# Mutations in a minibinder against a Silicimonas HPt domain

The target is an HPt domain-containing protein from Silicimonas.

Target sequence: MINTNRIDELREEVGPDDLNEVIELFCEEMEETLSTLDQTALQDLPGQLHFLKGSALNLGLDRVSDLCRAEELRLKSDPTVAPDISAIRQAYCDARQILSSL

Starting binder: ENKIEKLREFFERFFENYVRRYAYRLGLERDEEFREEAEELLDEFYEKMEEILERFKNSGDRREALREMLRVLAYFNGEFESMAEEYKRNR

Structure prediction before any mutation:
């Protein structure tokens, strides 16, 4: 589920003329990061998960951010275990469809 | 002229509001150690936003400035969330 309060706050701060551009840029950056996760070395994954977490928080994608936080913490405690990237991608895909309807 | 600076001001308020609301939700708004660390993180955020403003104010490349500001915001959201969750676990 999307936290629409974050989208409303973003709308108030950037204004209606810029809102769509801001949302599209966040989505572009997140999608680029998501597209490379399978090819990212385990030692570099925490940084990409950290970025996805922060980007998701800006758009109110709470499930995406929760999953990214959980995997980031798990990698810090055991860097030899691969994260569940498919769950993150599915959560993003679900949220992306909702964002497109706004 | 002022479009990039106006974006900087909007994103600074956006991050400040996030920090304040999150601290309030966790009961940390009066914790001195948390406030000091949050202020350090905010100072770093302001420095990065100023660097973007200086880099792009003469070129007028508003879209690239916006992209850079969003990247900085995403990074600092993650940093603040990690810091606040650590305080939550220790409190």
């Amino acid at each position: 589920m999307i936290n629409t309060n974050r989208i409303d706050e973003l709308r108030e701060e950037v204004g209606p003329d810029d809102l769509n551009e801001v949302i599209e840029l966040f989505c572009e950056e997140m999608e680029e990061t998501l597209s490379t996760l399978d090819q990212t070395a385990l030692q570099d994954l925490p940084g990409q998960l950290h970025f996805l977490k922060g980007s998701a928080l800006n758009l109110g994608l709470d499930r995406v951010s929760d999953l990214c936080r959980a995997e980031e913490l798990r990698l810090k405690s055991d860097p030899t275990v691969a994260p569940d990237i498919s769950a993150i991608r599915q959560a993003y895909c679900d949220a992306r469809q909702i964002l497109s309807s706004l | 002229e002022n479009k990039i600076e106006k974006l900087r001001e909007f994103f600074e308020r956006f991050f400040e509001n996030y920090v304040r609301r999150y601290a309030y939700r966790l009961g940390l708004e009066r914790d001195e150690e948390f406030r000091e660390e949050a202020e350090e993180l905010l100072d770093e955020f302001y420095e990065k936003m100023e660097e973007i403003l200086e880099r792009f104010k003469n070129s007028g490349d508003r879209r690239e400035a916006l992209r850079e500001m969003l990247r900085v915001l995403a990074y600092f959201n993650g940093e603040f969330e990690s810091m606040a969750e650590e305080y939550k676990r220790n409190r």

All structures and effects on binding described here are model predictions, and none has been measured.

## The helix 1 face and the site at target K53 and R69

Introducing F11Y into helix 1 of the binder lowers its predicted affinity. F11 rests against target V14, whereas the tyrosine only grazes target F26, and binder L66 loses its packing with target E21 and V22. The added hydroxyl may fit poorly in these nonpolar surroundings. The starting design remains the baseline.

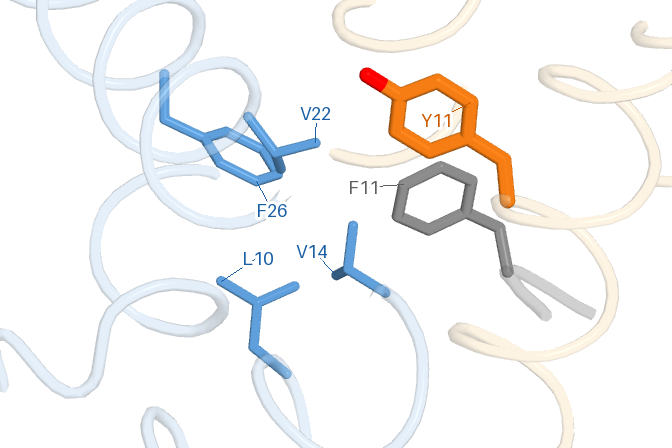
F11Y is shown with target L10, V14, V22 and F26, with the old side chain in gray, the new one in orange and target residues in blue. Each close-up shows one of several predicted models, with close polar atoms joined by dashes; the text follows the consensus of the predictions, so the two can differ.

If E81D is introduced into helix 3, binding is predicted to improve. Aspartate keeps the salt bridges to target K53 and R69 and the packing against K53 and L57, while binder E85 takes over the packing against R69. The shorter acid may hold the same charge pairs with less flexibility to lose. This mutant becomes the baseline.

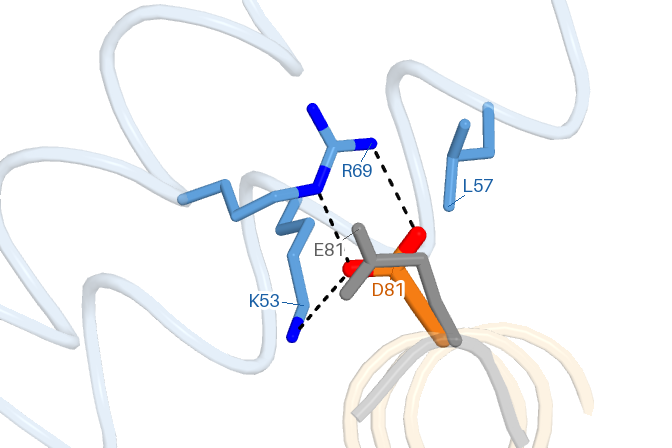
E81D is shown with target K53, L57 and R69.

When E85Q is applied, a helical turn further along, binding is expected to stay about the same. Glutamine still lies against target R69 but cannot form the salt bridge. That bridge seems dispensable, perhaps because binder D81 already pairs with the arginine. The baseline keeps E85.

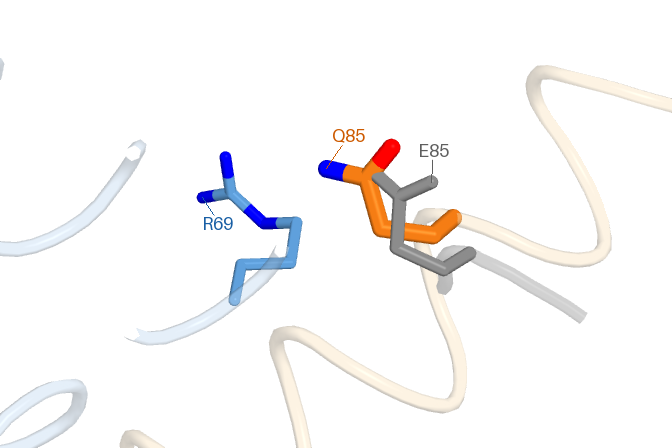
E85Q is shown with target R69.

Introducing D81Q sharply lowers predicted affinity. A hydrogen bond to target K53 replaces the salt bridges to K53 and R69, and the packing against K53 and L57 disappears. Binder A74, Y75 and N77 also lose contacts. Since glutamine is about the size of the original glutamate, the missing charge is the likeliest cause. D81 stays.

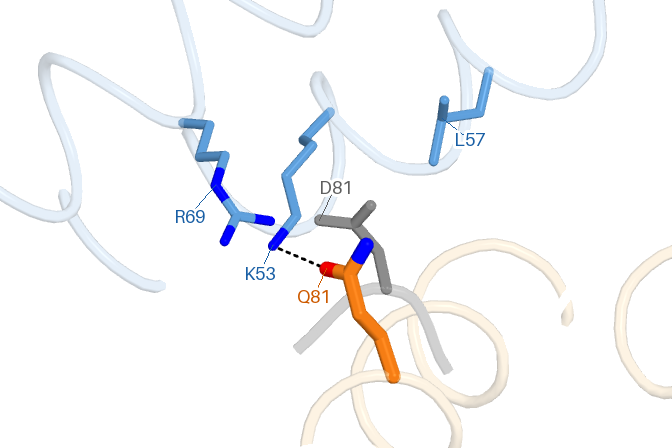
D81Q is shown with target K53, L57 and R69.

## Nonpolar contacts along helices 1 and 3

If F10R and F14L are introduced together into helix 1, predicted binding changes little. Binder R10 gives up packing against target V14 but hydrogen-bonds to the backbone of target E13 and V14. Binder L14 keeps target E9 and L10, gains E13, and loses R6 and N58. The new contacts may offset the lost ones, although neither mutation is isolated. The pair is not carried forward.

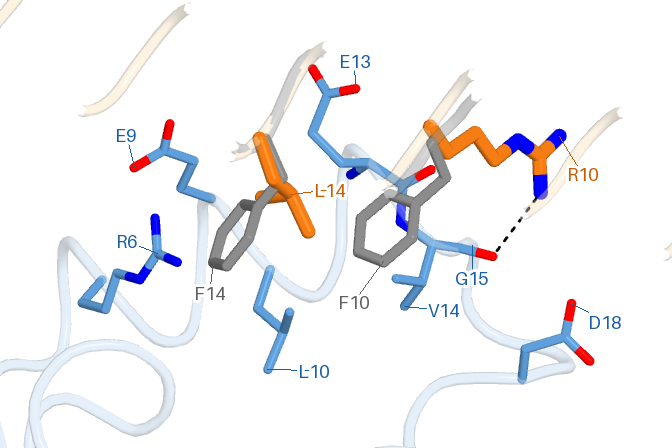
F10R and F14L are shown with target R6, E9, L10, E13 and V14.

When A74F is applied to helix 3, binding is expected to weaken greatly. The alanine sits against target F51 and S55. Phenylalanine also reaches target F26 and E29, but neighboring binder Y75 loses both its packing and its backbone hydrogen bond with target H50. The ring probably keeps the helix from seating closely, and the baseline retains A74.

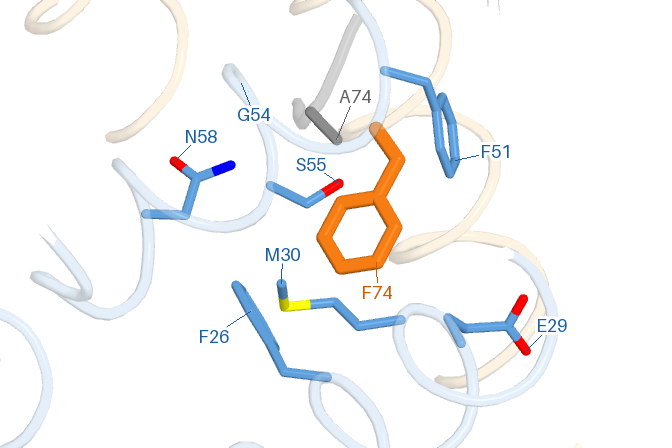
A74F is shown with target F26, E29, F51 and S55.

Introducing F10Y into helix 1 lowers predicted affinity. The ring shifts from target E13 and V14 to L10 and E13. Binder F14 loses target E9 and L10, and binder Y18 loses target R6, suggesting that accommodating the hydroxyl disturbs the aromatic residues further along the helix. The mutant is set aside.

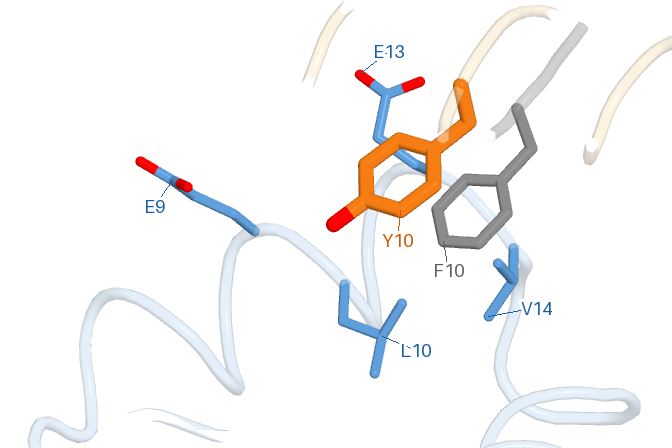
F10Y is shown with target E9, L10, E13 and V14.

If Y22F in helix 1 and L70A in helix 3 are introduced together, binding is predicted to improve. Binder position 22 has no lasting target contact with either ring, and A70 meets target L25 and F26 as the leucine does. Elsewhere, binder K3 gains salt bridges to target D18 and E21, and binder K6 to D18, while binder R13 and R62 lose bridges to target E13 and D18, respectively. A smaller residue at 70 may let the helices settle differently, but neither mutation can be credited alone. Both enter the baseline.

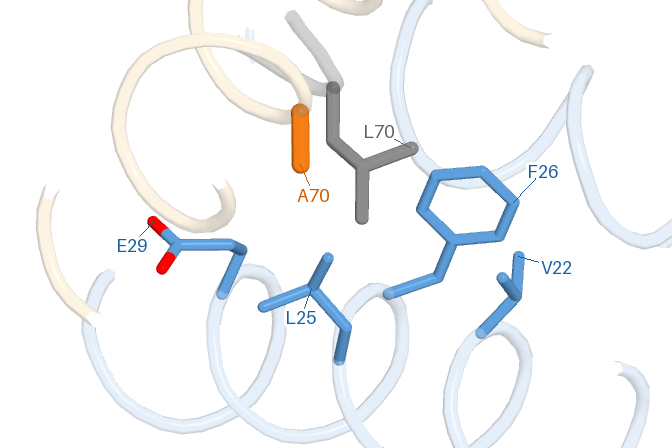
L70A is shown with target V22, L25, F26 and E29.

When F10Y and E79K are applied together, binding is expected to weaken greatly. Binder Y10 keeps target E13 and V14 but loses L10 and V22, which F10 reaches in this baseline. On helix 3, K79 keeps the backbone hydrogen bond to target H50 but lacks the glutamate's side-chain hydrogen bond and packing. Either set of losses could contribute, and neither mutation is kept.

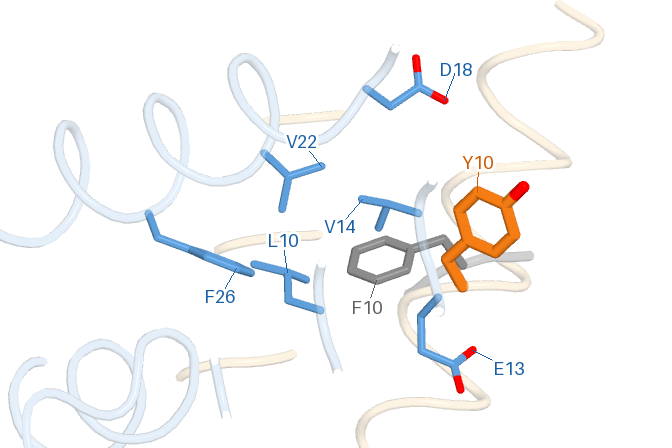
F10Y is shown with target L10, E13, V14 and V22.

## Helix 3 from target H50 to L73

Introducing S82W into helix 3 raises predicted affinity. The serine's hydrogen bond to target K53 gives way to one with target E72, and the indole lies against E72 and L73. Binder A74 also gains contact with target G54. Tryptophan appears to cover surface beyond the reach of serine while still donating a hydrogen bond. This mutant is the new baseline.

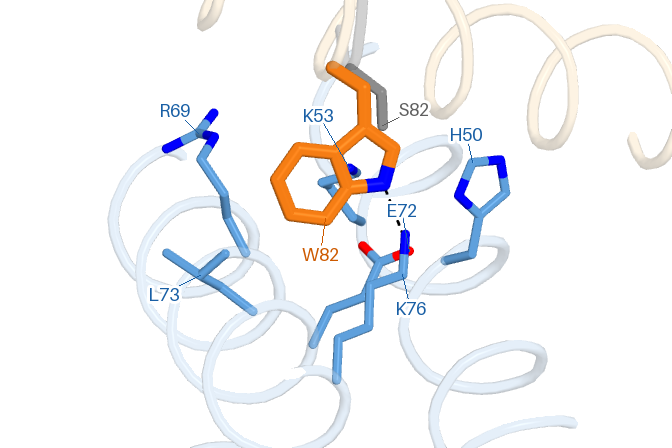
S82W is shown with target K53, E72 and L73.

If Y18I in helix 1 and Y75E in helix 3 are introduced together, predicted binding weakens markedly. Binder I18 still touches target R6. Binder E75 keeps the backbone hydrogen bond to target H50 but loses the ring's packing against H50 and F51. That loss is a plausible cost, although this mutant cannot separate it from the effect of Y18I. Both tyrosines stay.

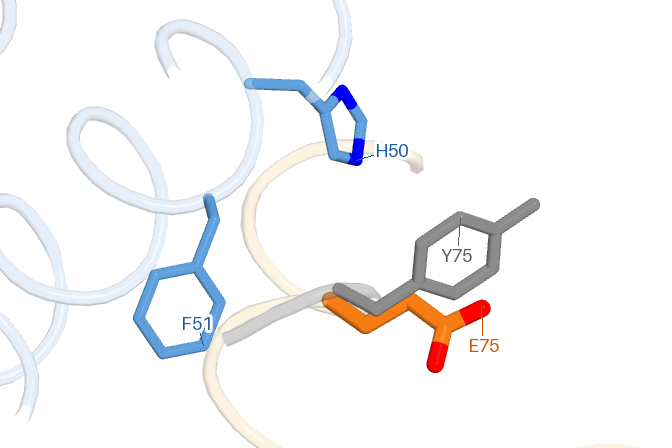
Y75E is shown with target H50 and F51.

When A74G is applied, binding is expected to weaken. The alanine now nestles against target G54 and S55, whereas glycine only skims that surface, and binder W82 loses its hydrogen bond to target E72. Glycine may also destabilize the helix. Taken with A74F, this suggests a space suited to a methyl group, and A74 is retained.

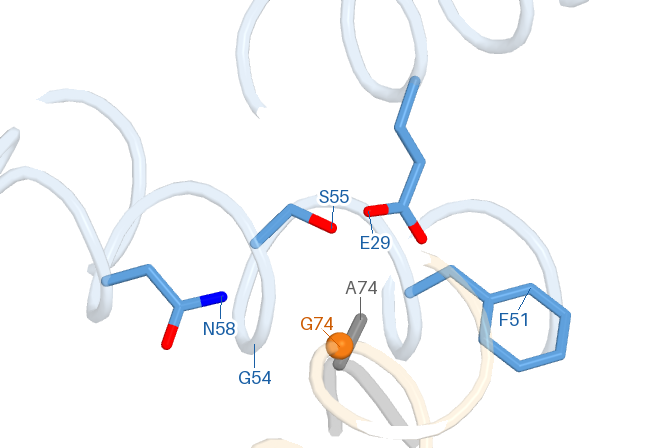
A74G is shown with target F51, G54, S55 and N58.

Introducing M83I and E85Q into helix 3 leaves predicted affinity about the same. Neither residue at binder position 83 makes a persistent target contact, and Q85 again touches target R69 without a salt bridge. Both positions appear tolerant of these mutations, and the baseline is unchanged.

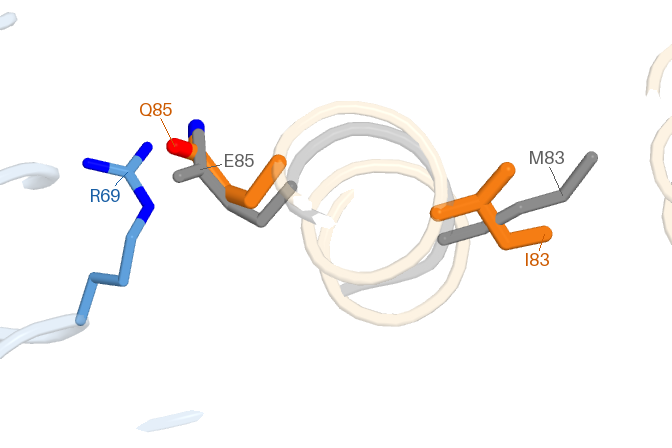
M83I and E85Q are shown with target R69.

## The aromatic residues of helix 1

If Y18I is introduced alone, binding is predicted to weaken greatly. Contact with target R6 persists, so the residue's own contacts do not explain the drop. Binder F14 and N17 lose packing against target E13, and binder A70 against target L25, which may reflect a wider shift caused by the β-branched side chain. Y18I alone could thus account for the earlier double mutant, leaving the cost of Y75E unknown. Y18 stays.

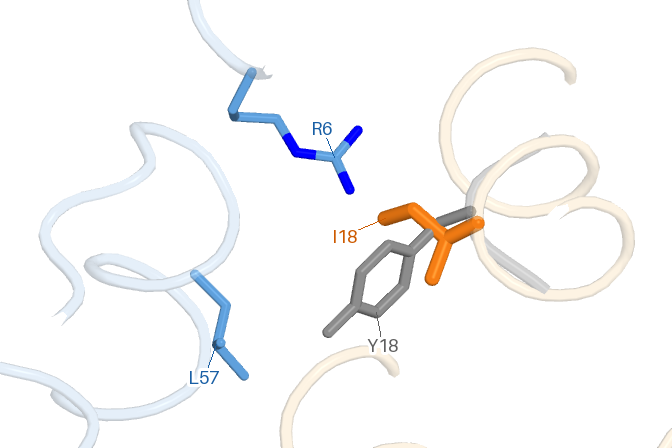
Y18I is shown with target R6 and L57.

When F10Y is applied to the current baseline, binding is expected to weaken greatly. The ring again loses target L10 and V22, while binder F14 and N17 lose packing against target E13 and binder Y18 leaves target R6. Every mutant containing Y10 fares worse than its baseline, suggesting that a hydroxyl on a rigid ring fits this site poorly. F10 is kept.

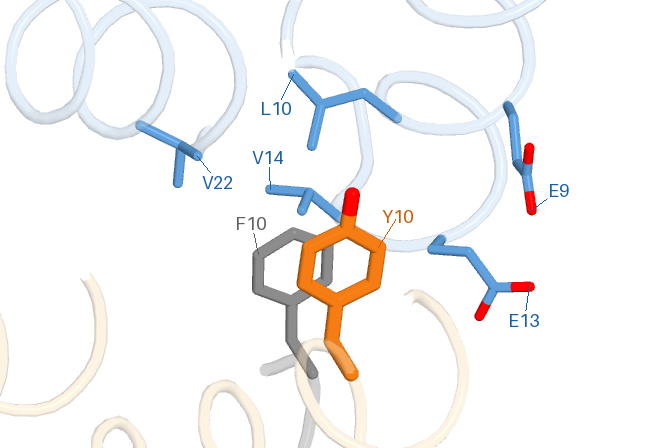
F10Y is shown with target E9, L10, E13, V14 and V22.

Introducing F14V sharply lowers predicted affinity. The phenylalanine spans target R6, L10, E13 and N58, but valine reaches only E13, and binder F10 and Y18 also lose contacts. Leucine is tolerated here alongside F10R in an earlier baseline, so the problem may be valine's short, β-branched shape more than the missing ring. The mutation is not adopted.

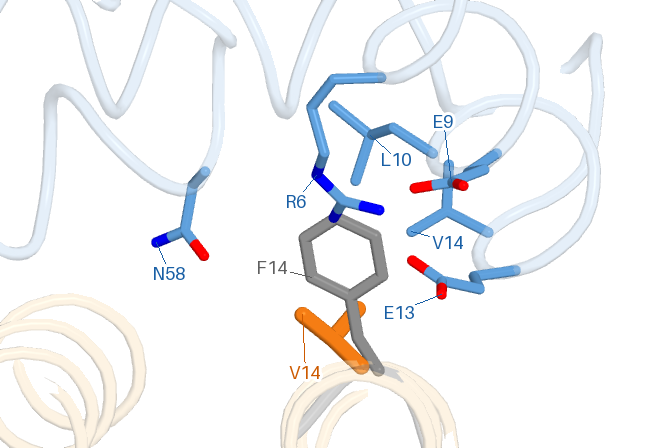
F14V is shown with target R6, L10, E13 and N58.

## The interface as a whole

The best design carries Y22F, L70A, E81D and S82W. It is predicted to bind far better than the starting design, and its interface is modelled with confidence.

Final binder: ENKIEKLREFFERFFENYVRRFAYRLGLERDEEFREEAEELLDEFYEKMEEILERFKNSGDRREALREMARVLAYFNGEFDWMAEEYKRNR

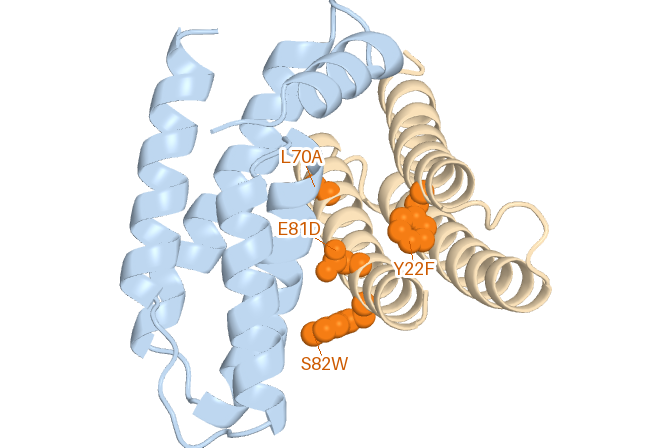
The final complex is shown with the target in pale blue, the binder in pale orange and the side chains that differ from the start as orange spheres.

On binder helix 1, the predictions favor F10, F11, F14 and Y18, an aromatic strip covering target R6, L10, E13, V14, V22 and F26. They disfavor tyrosine at 10 or 11, valine at 14 and isoleucine at 18, although R10 with L14 is tolerated. In the final model, binder K3, K6, R21, R63, R67 and R71 pair with the surrounding target acids, but no mutant tests them directly.

On binder helix 3, the predictions favor alanine at 74 against target G54 and S55, an acid at 81 (preferably aspartate) for target K53 and R69, and tryptophan at 82 over target E72 and L73. Alanine at 70 is favored in combination with F22. Binder Y75 and E79 hold target H50, although their separate contributions are unresolved, and the charge at 85 appears optional. The mutations to avoid on this helix are, by prediction, a bulky ring or glycine at 74 and a neutral amide at 81.